# Mutating a minibinder against a Novosphingobium VOC domain-containing protein

The target is a VOC domain-containing protein from Novosphingobium.

Target sequence: MITTGTCQIAYFVPDVHAAALRHHQMFGSGPYYVLDEVSLPFCEYRGEPARWSISSAFGQWGDIQVEFMQQNDALPSFLYDVFPAGSGRYGLHHLAITVPDLRAAADEMVRDGHDIALNARMDNGIEAMLIDTIAENGHMIELYQDCAPLRDFYDFVRAQSIGFDGTDPVRSFPAAG

Starting binder: GDDDEDDAVKRQRALALLELMILMYKHKKEKIEEAEEAGEDEEEIEEAKESTKEFYKAIQAYAKKHGLEEELEAS

Every structure and binding effect described here is computed, not measured.

## 1. L20I

L20, in the binder's first helix, sits against the target's L35, F153, F156 and F173. Against the target, L20I makes for a worse predicted binder. The variant has no reliable bound structure to inspect. Isoleucine is just as hydrophobic but branches closer to the backbone, so this patch probably cares about shape. The starting design remains the current lead.

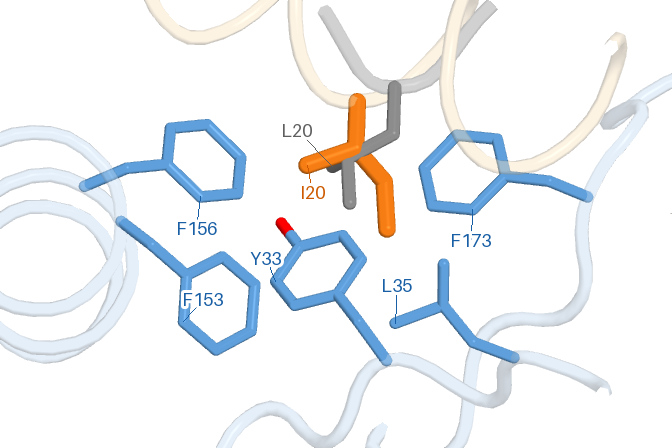
L20I near target Y33, L35, F153, F156 and F173, with the old side chain gray, the new one orange and target residues blue. Here and below, any dashes link polar atoms that lie close in one sampled model; the text follows the consensus of the predictions, so the two can differ.

## 2. K28Y

K28, further along the first helix, forms a salt bridge with the target's D152. With K28Y, predicted binding is down versus the current lead. The complex cannot be modelled with confidence, but losing the positive charge opposite that aspartate is a plausible cause. K28 stays.

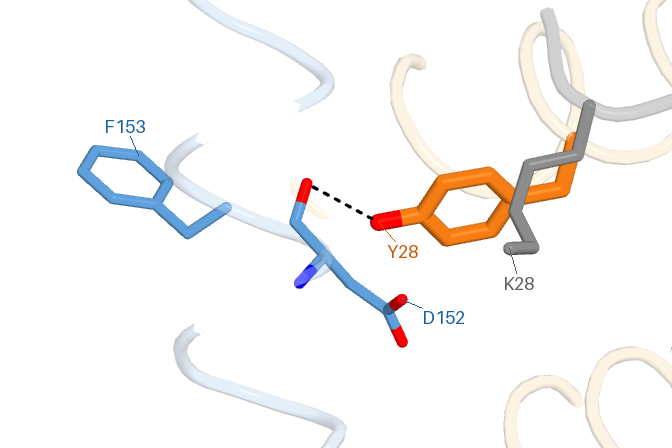
K28Y with target D152 and F153.

## 3. L15M and L20I

L15, in the first helix, only grazes the target's A175, while L20 meets the hydrophobic patch around F156. In this binder, the pair is predicted to reduce binding, and no dependable binding mode emerges. L20I is already unfavorable alone, so we learn little about M15. Neither mutation is kept.

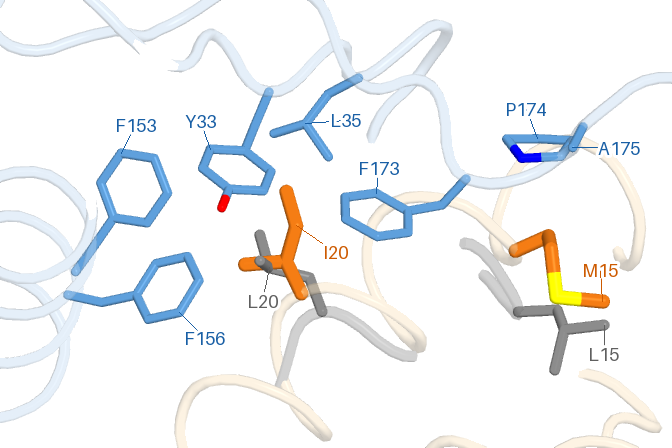
L15M and L20I with target Y33, L35, F153, F156, F173, P174 and A175.

## 4. M24A

M24, a turn beyond L20, lies against D152, F153 and F156 on a target helix. Predicted binding after M24A deteriorates sharply, and the binder's placement becomes uncertain. Alanine likely cannot fill the space that the long, flexible methionine occupies beside those aromatic rings. M24 stays.

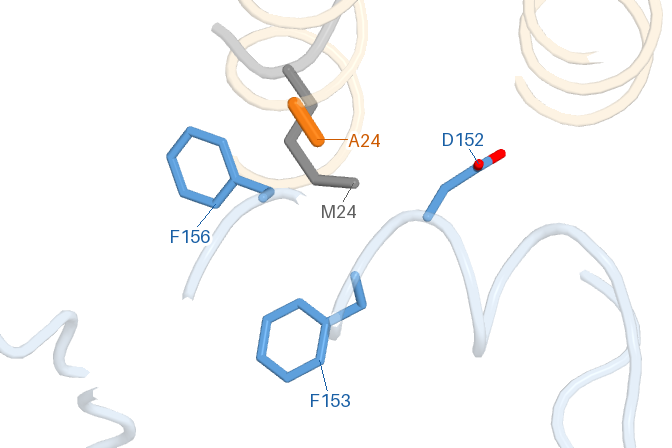
M24A with target D152, F153 and F156.

## 5. F55I

F55 reaches from the binder's second helix to the target's D152. The model suggests that F55I hinders recognition of the target. There is no trustworthy complex to show why, though the smaller side chain may lose that contact or support the binder's two helices less well. F55 is retained.

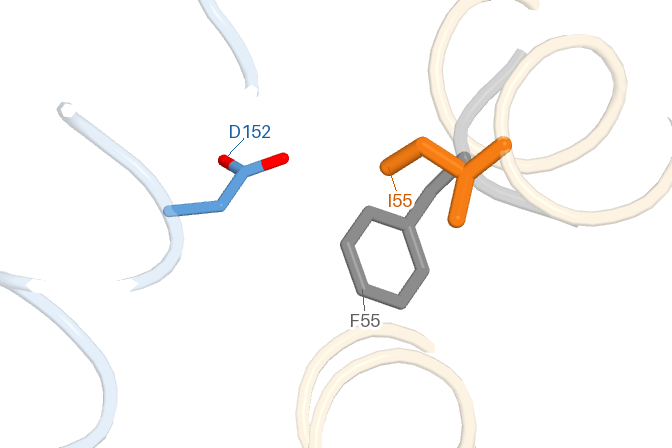
F55I with target D152.

## 6. L15H and L23F

Both positions are in the first helix, where L15 brushes the target's A175 and L23 rests against F156 and F173. Together, L15H and L23F make for a worse predicted binder, with no convincing docked arrangement. Phenylalanine might crowd the target's rings, or histidine might suit its site poorly, but the effects cannot be separated. Both are dropped.

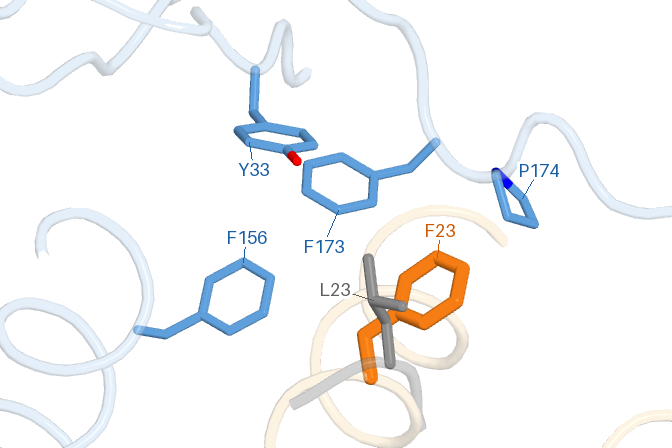
L23F with target Y33, F156, F173 and P174.

## 7. R13M

R13, early in the first helix, lies along the target's E37 and hydrogen bonds to its backbone and to S53. R13M sends predicted binding down relative to the current lead. The bound geometry is unclear, but methionine offers neither arginine's charge nor its hydrogen bond donors, which these polar loops probably favor. R13 stays.

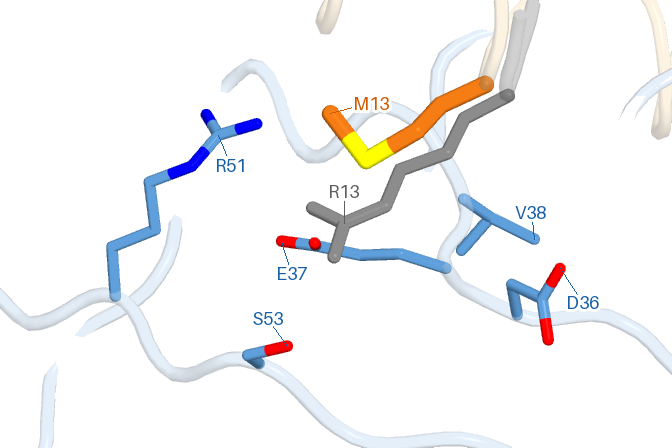
R13M with target D36, E37, V38, R51 and S53.

## 8. A16G

A16, in the first helix, makes only glancing contact with the target's F173. In this binder, A16G is predicted to boost binding greatly.

G16 lightly touches target L35, F173 and P174, and its neighbors rearrange. Binder Q12 moves from A175 to P174, L15 also meets P174, and E19 gains a hydrogen bond to the A175 backbone, while L20 loses F153. Glycine usually costs helix stability, but removing the methyl group may let the target's C-terminal stretch settle closer. This variant becomes the current lead.

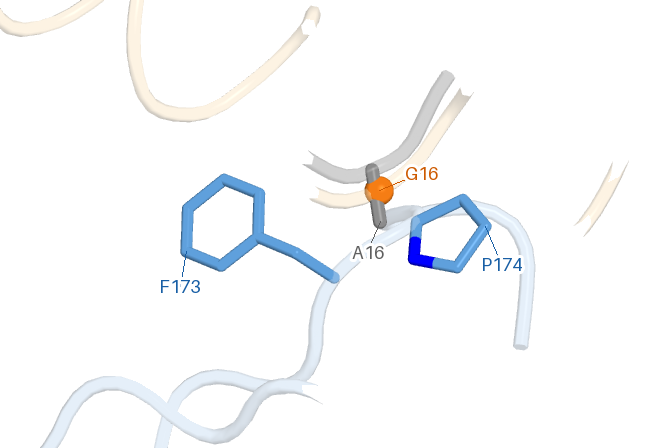
A16G with target F173 and P174.

## 9. E19R

Binder E19 now lies against the target's F173 and P174 and hydrogen bonds to the A175 backbone. After E19R, modelled binding deteriorates.

R19 still touches F173 and P174, but the hydrogen bond is gone. Binder Q12 and L15 lose P174, and L20 trades Y33 for F153. A carboxylate can accept a backbone hydrogen bond where arginine's side chain cannot, which may be what holds this stretch in place. E19 stays.

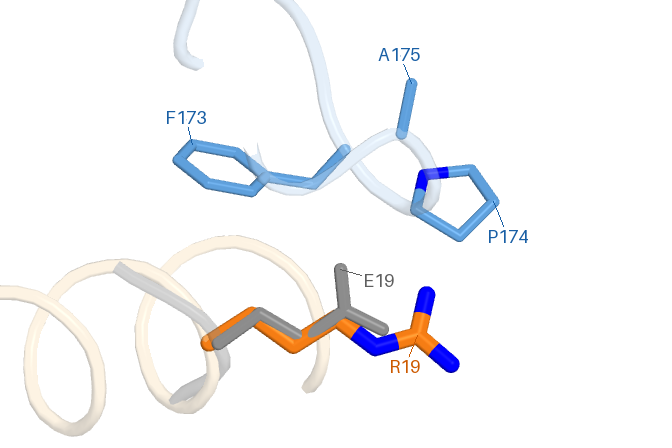
E19R with target F173, P174 and A175.

## 10. E54A

E54, in the binder's second helix, has no consistent contact with the target. The model suggests that E54A does not appreciably affect recognition. A54 makes no lasting contact either, as fits a position outside the interface. The current lead is unchanged.

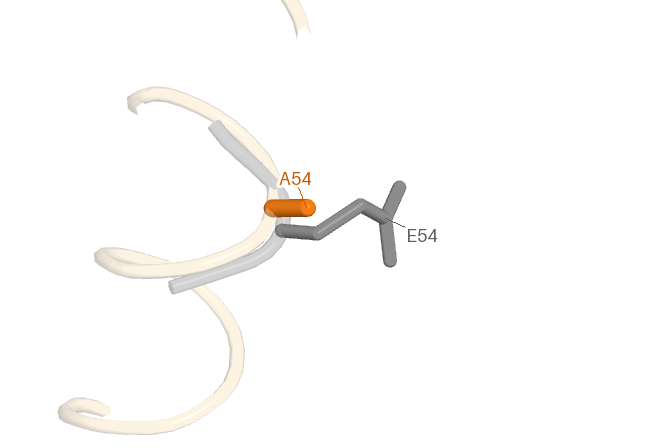
E54A, with no target residue close enough to draw.

## 11. H27W

In the current lead, H27 of the first helix touches the target's F156. Against the target, H27W makes for a better predicted binder. W27 keeps F156 and also covers D155 and A159, so the larger ring probably buries more of this target helix. The current lead now carries A16G and H27W.

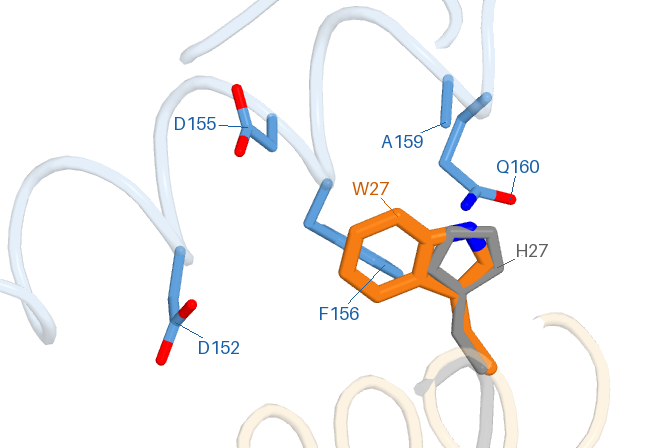
H27W with target D152, D155, F156, A159 and Q160.

## 12. K28E

Binder K28 still forms its salt bridge with the target's D152. With K28E, predicted binding is down versus the current lead.

E28 puts a negative charge beside D152. Binder W27 loses D155, L20 loses F156 and K65 no longer rests against D123, although L23 gains Y33. Repulsion is a likely contributor, and both this result and K28Y fit a preference for positive charge here. K28 stays.

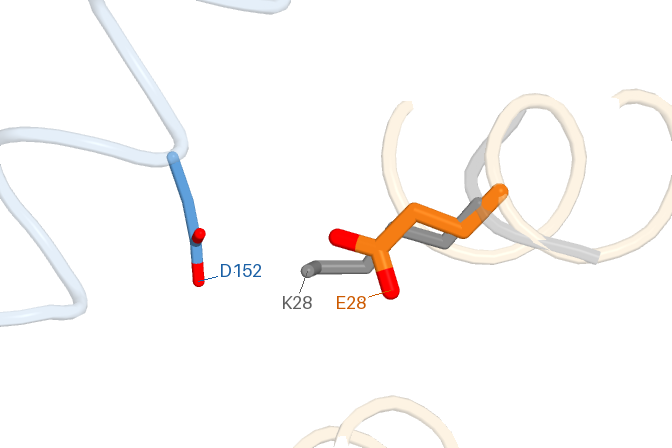
K28E with target D152.

## 13. D3S

D3 sits in the binder's N-terminal loop, without persistent target contact. In this binder, D3S is not expected to alter binding much. S3 also stays clear of the target, so the lost charge seems to matter little. This variant is not adopted.

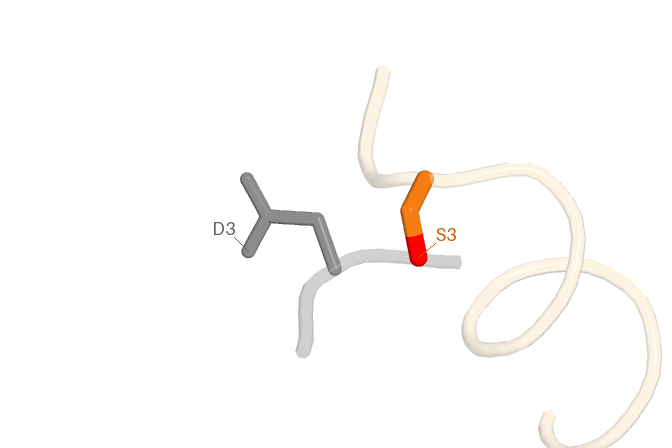
D3S, with no target residue near enough to show.

## 14. W27D

Binder W27 covers the target's D155, F156 and A159. Predicted binding after W27D deteriorates substantially.

D27 keeps F156 and hydrogen bonds to Q160, but gives up D155 and A159, while binder Q12 loses P174. The new bond apparently cannot make up for replacing a broad ring with a small acid near the target's D152 and D155. W27 stays.

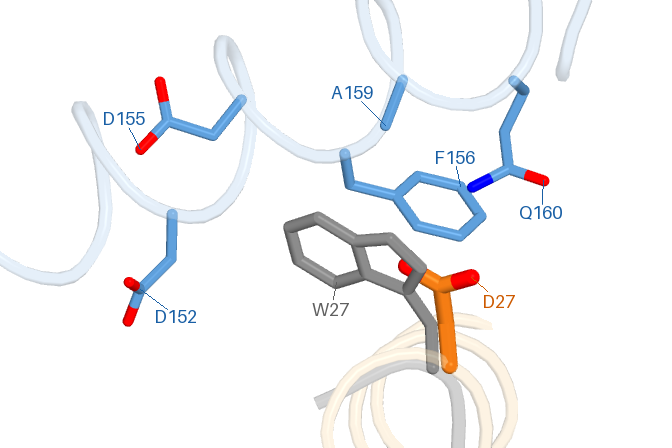
W27D with target D152, D155, F156, A159 and Q160.

## 15. R13K and A58I

Binder R13 now touches the target's D36 and E37 and hydrogen bonds to S53, while A58 in the second helix has no regular partner. The model suggests that R13K with A58I leaves recognition about the same.

K13 forms a salt bridge with E37 but loses D36 and S53. I58 reaches N124, and binder K65 no longer lies against D123. The mutations could each be neutral or could offset one another. Neither is carried forward.

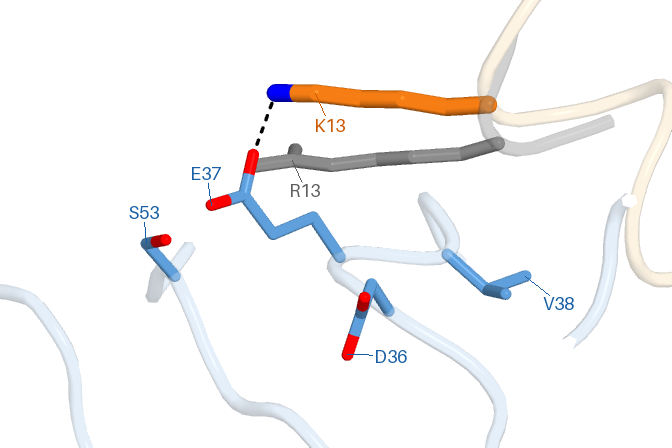
R13K with target D36, E37, V38 and S53.

## 16. D3S and Y62V

Binder D3 has no stable target contact, and Y62 in the second helix leans on the target's loop residue D123. Together, D3S and Y62V make for a better predicted binder.

V62 keeps D123, and S3 just brushes R51. Binder R13 gains S39, L17 gains D123 and M21 gains N124. Meanwhile Q12 loses P174, L20 loses F156 and K65 loses its close fit against D123, though it has a salt bridge there. D3S alone changed little, which points to Y62V or the combination. The smaller valine may let the D123 loop approach the first helix. Both mutations are kept.

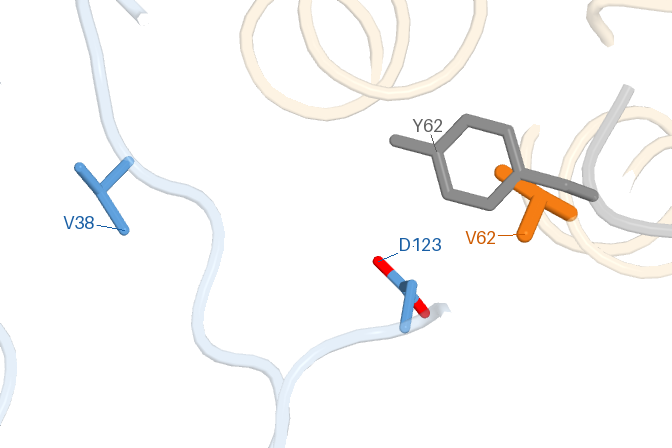
Y62V with target V38 and D123.

## What this target wants from a binder

The best design carries D3S, A16G, H27W and Y62V. Its predicted binding is far better than that of the start, and its interface is modelled with confidence.

Final binder: GDSDEDDAVKRQRALGLLELMILMYKWKKEKIEEAEEAGEDEEEIEEAKESTKEFYKAIQAVAKKHGLEEELEAS

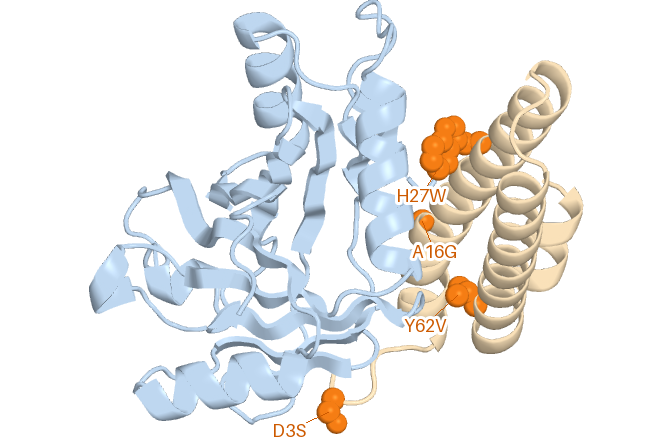
The final complex, with the target pale blue, the binder pale orange and side chains that differ from the start as orange spheres.

The predictions favor a hydrophobic face on the binder's first helix, with L20, L23 and M24 covering the target's Y33, L35, F153, F156 and F173. Leucine does better than isoleucine at 20, methionine far better than alanine at 24, and a large aromatic suits 27, over D155, F156 and A159. At 16 they favor glycine, which probably leaves room for F173 and P174.

Around that core, they favor polar partners on the binder: K28 for D152, E19 for the A175 backbone, and R13 for E37, where lysine may also serve. On the second helix, F55 is preferred over isoleucine beside D152. The target's D123 and N124 loop is met by binder L17, M21, V62, K65 and H66, with the support for valine coming only from a paired mutation.

The changes to avoid, by these predictions, are acids at 27 or 28, loss of the positive charge at 13 or 28, arginine at 19, and reshaping or shrinking the core side chains at 20 and 24. The single mutations tried at 3 and 54, away from the main interface, make little predicted difference.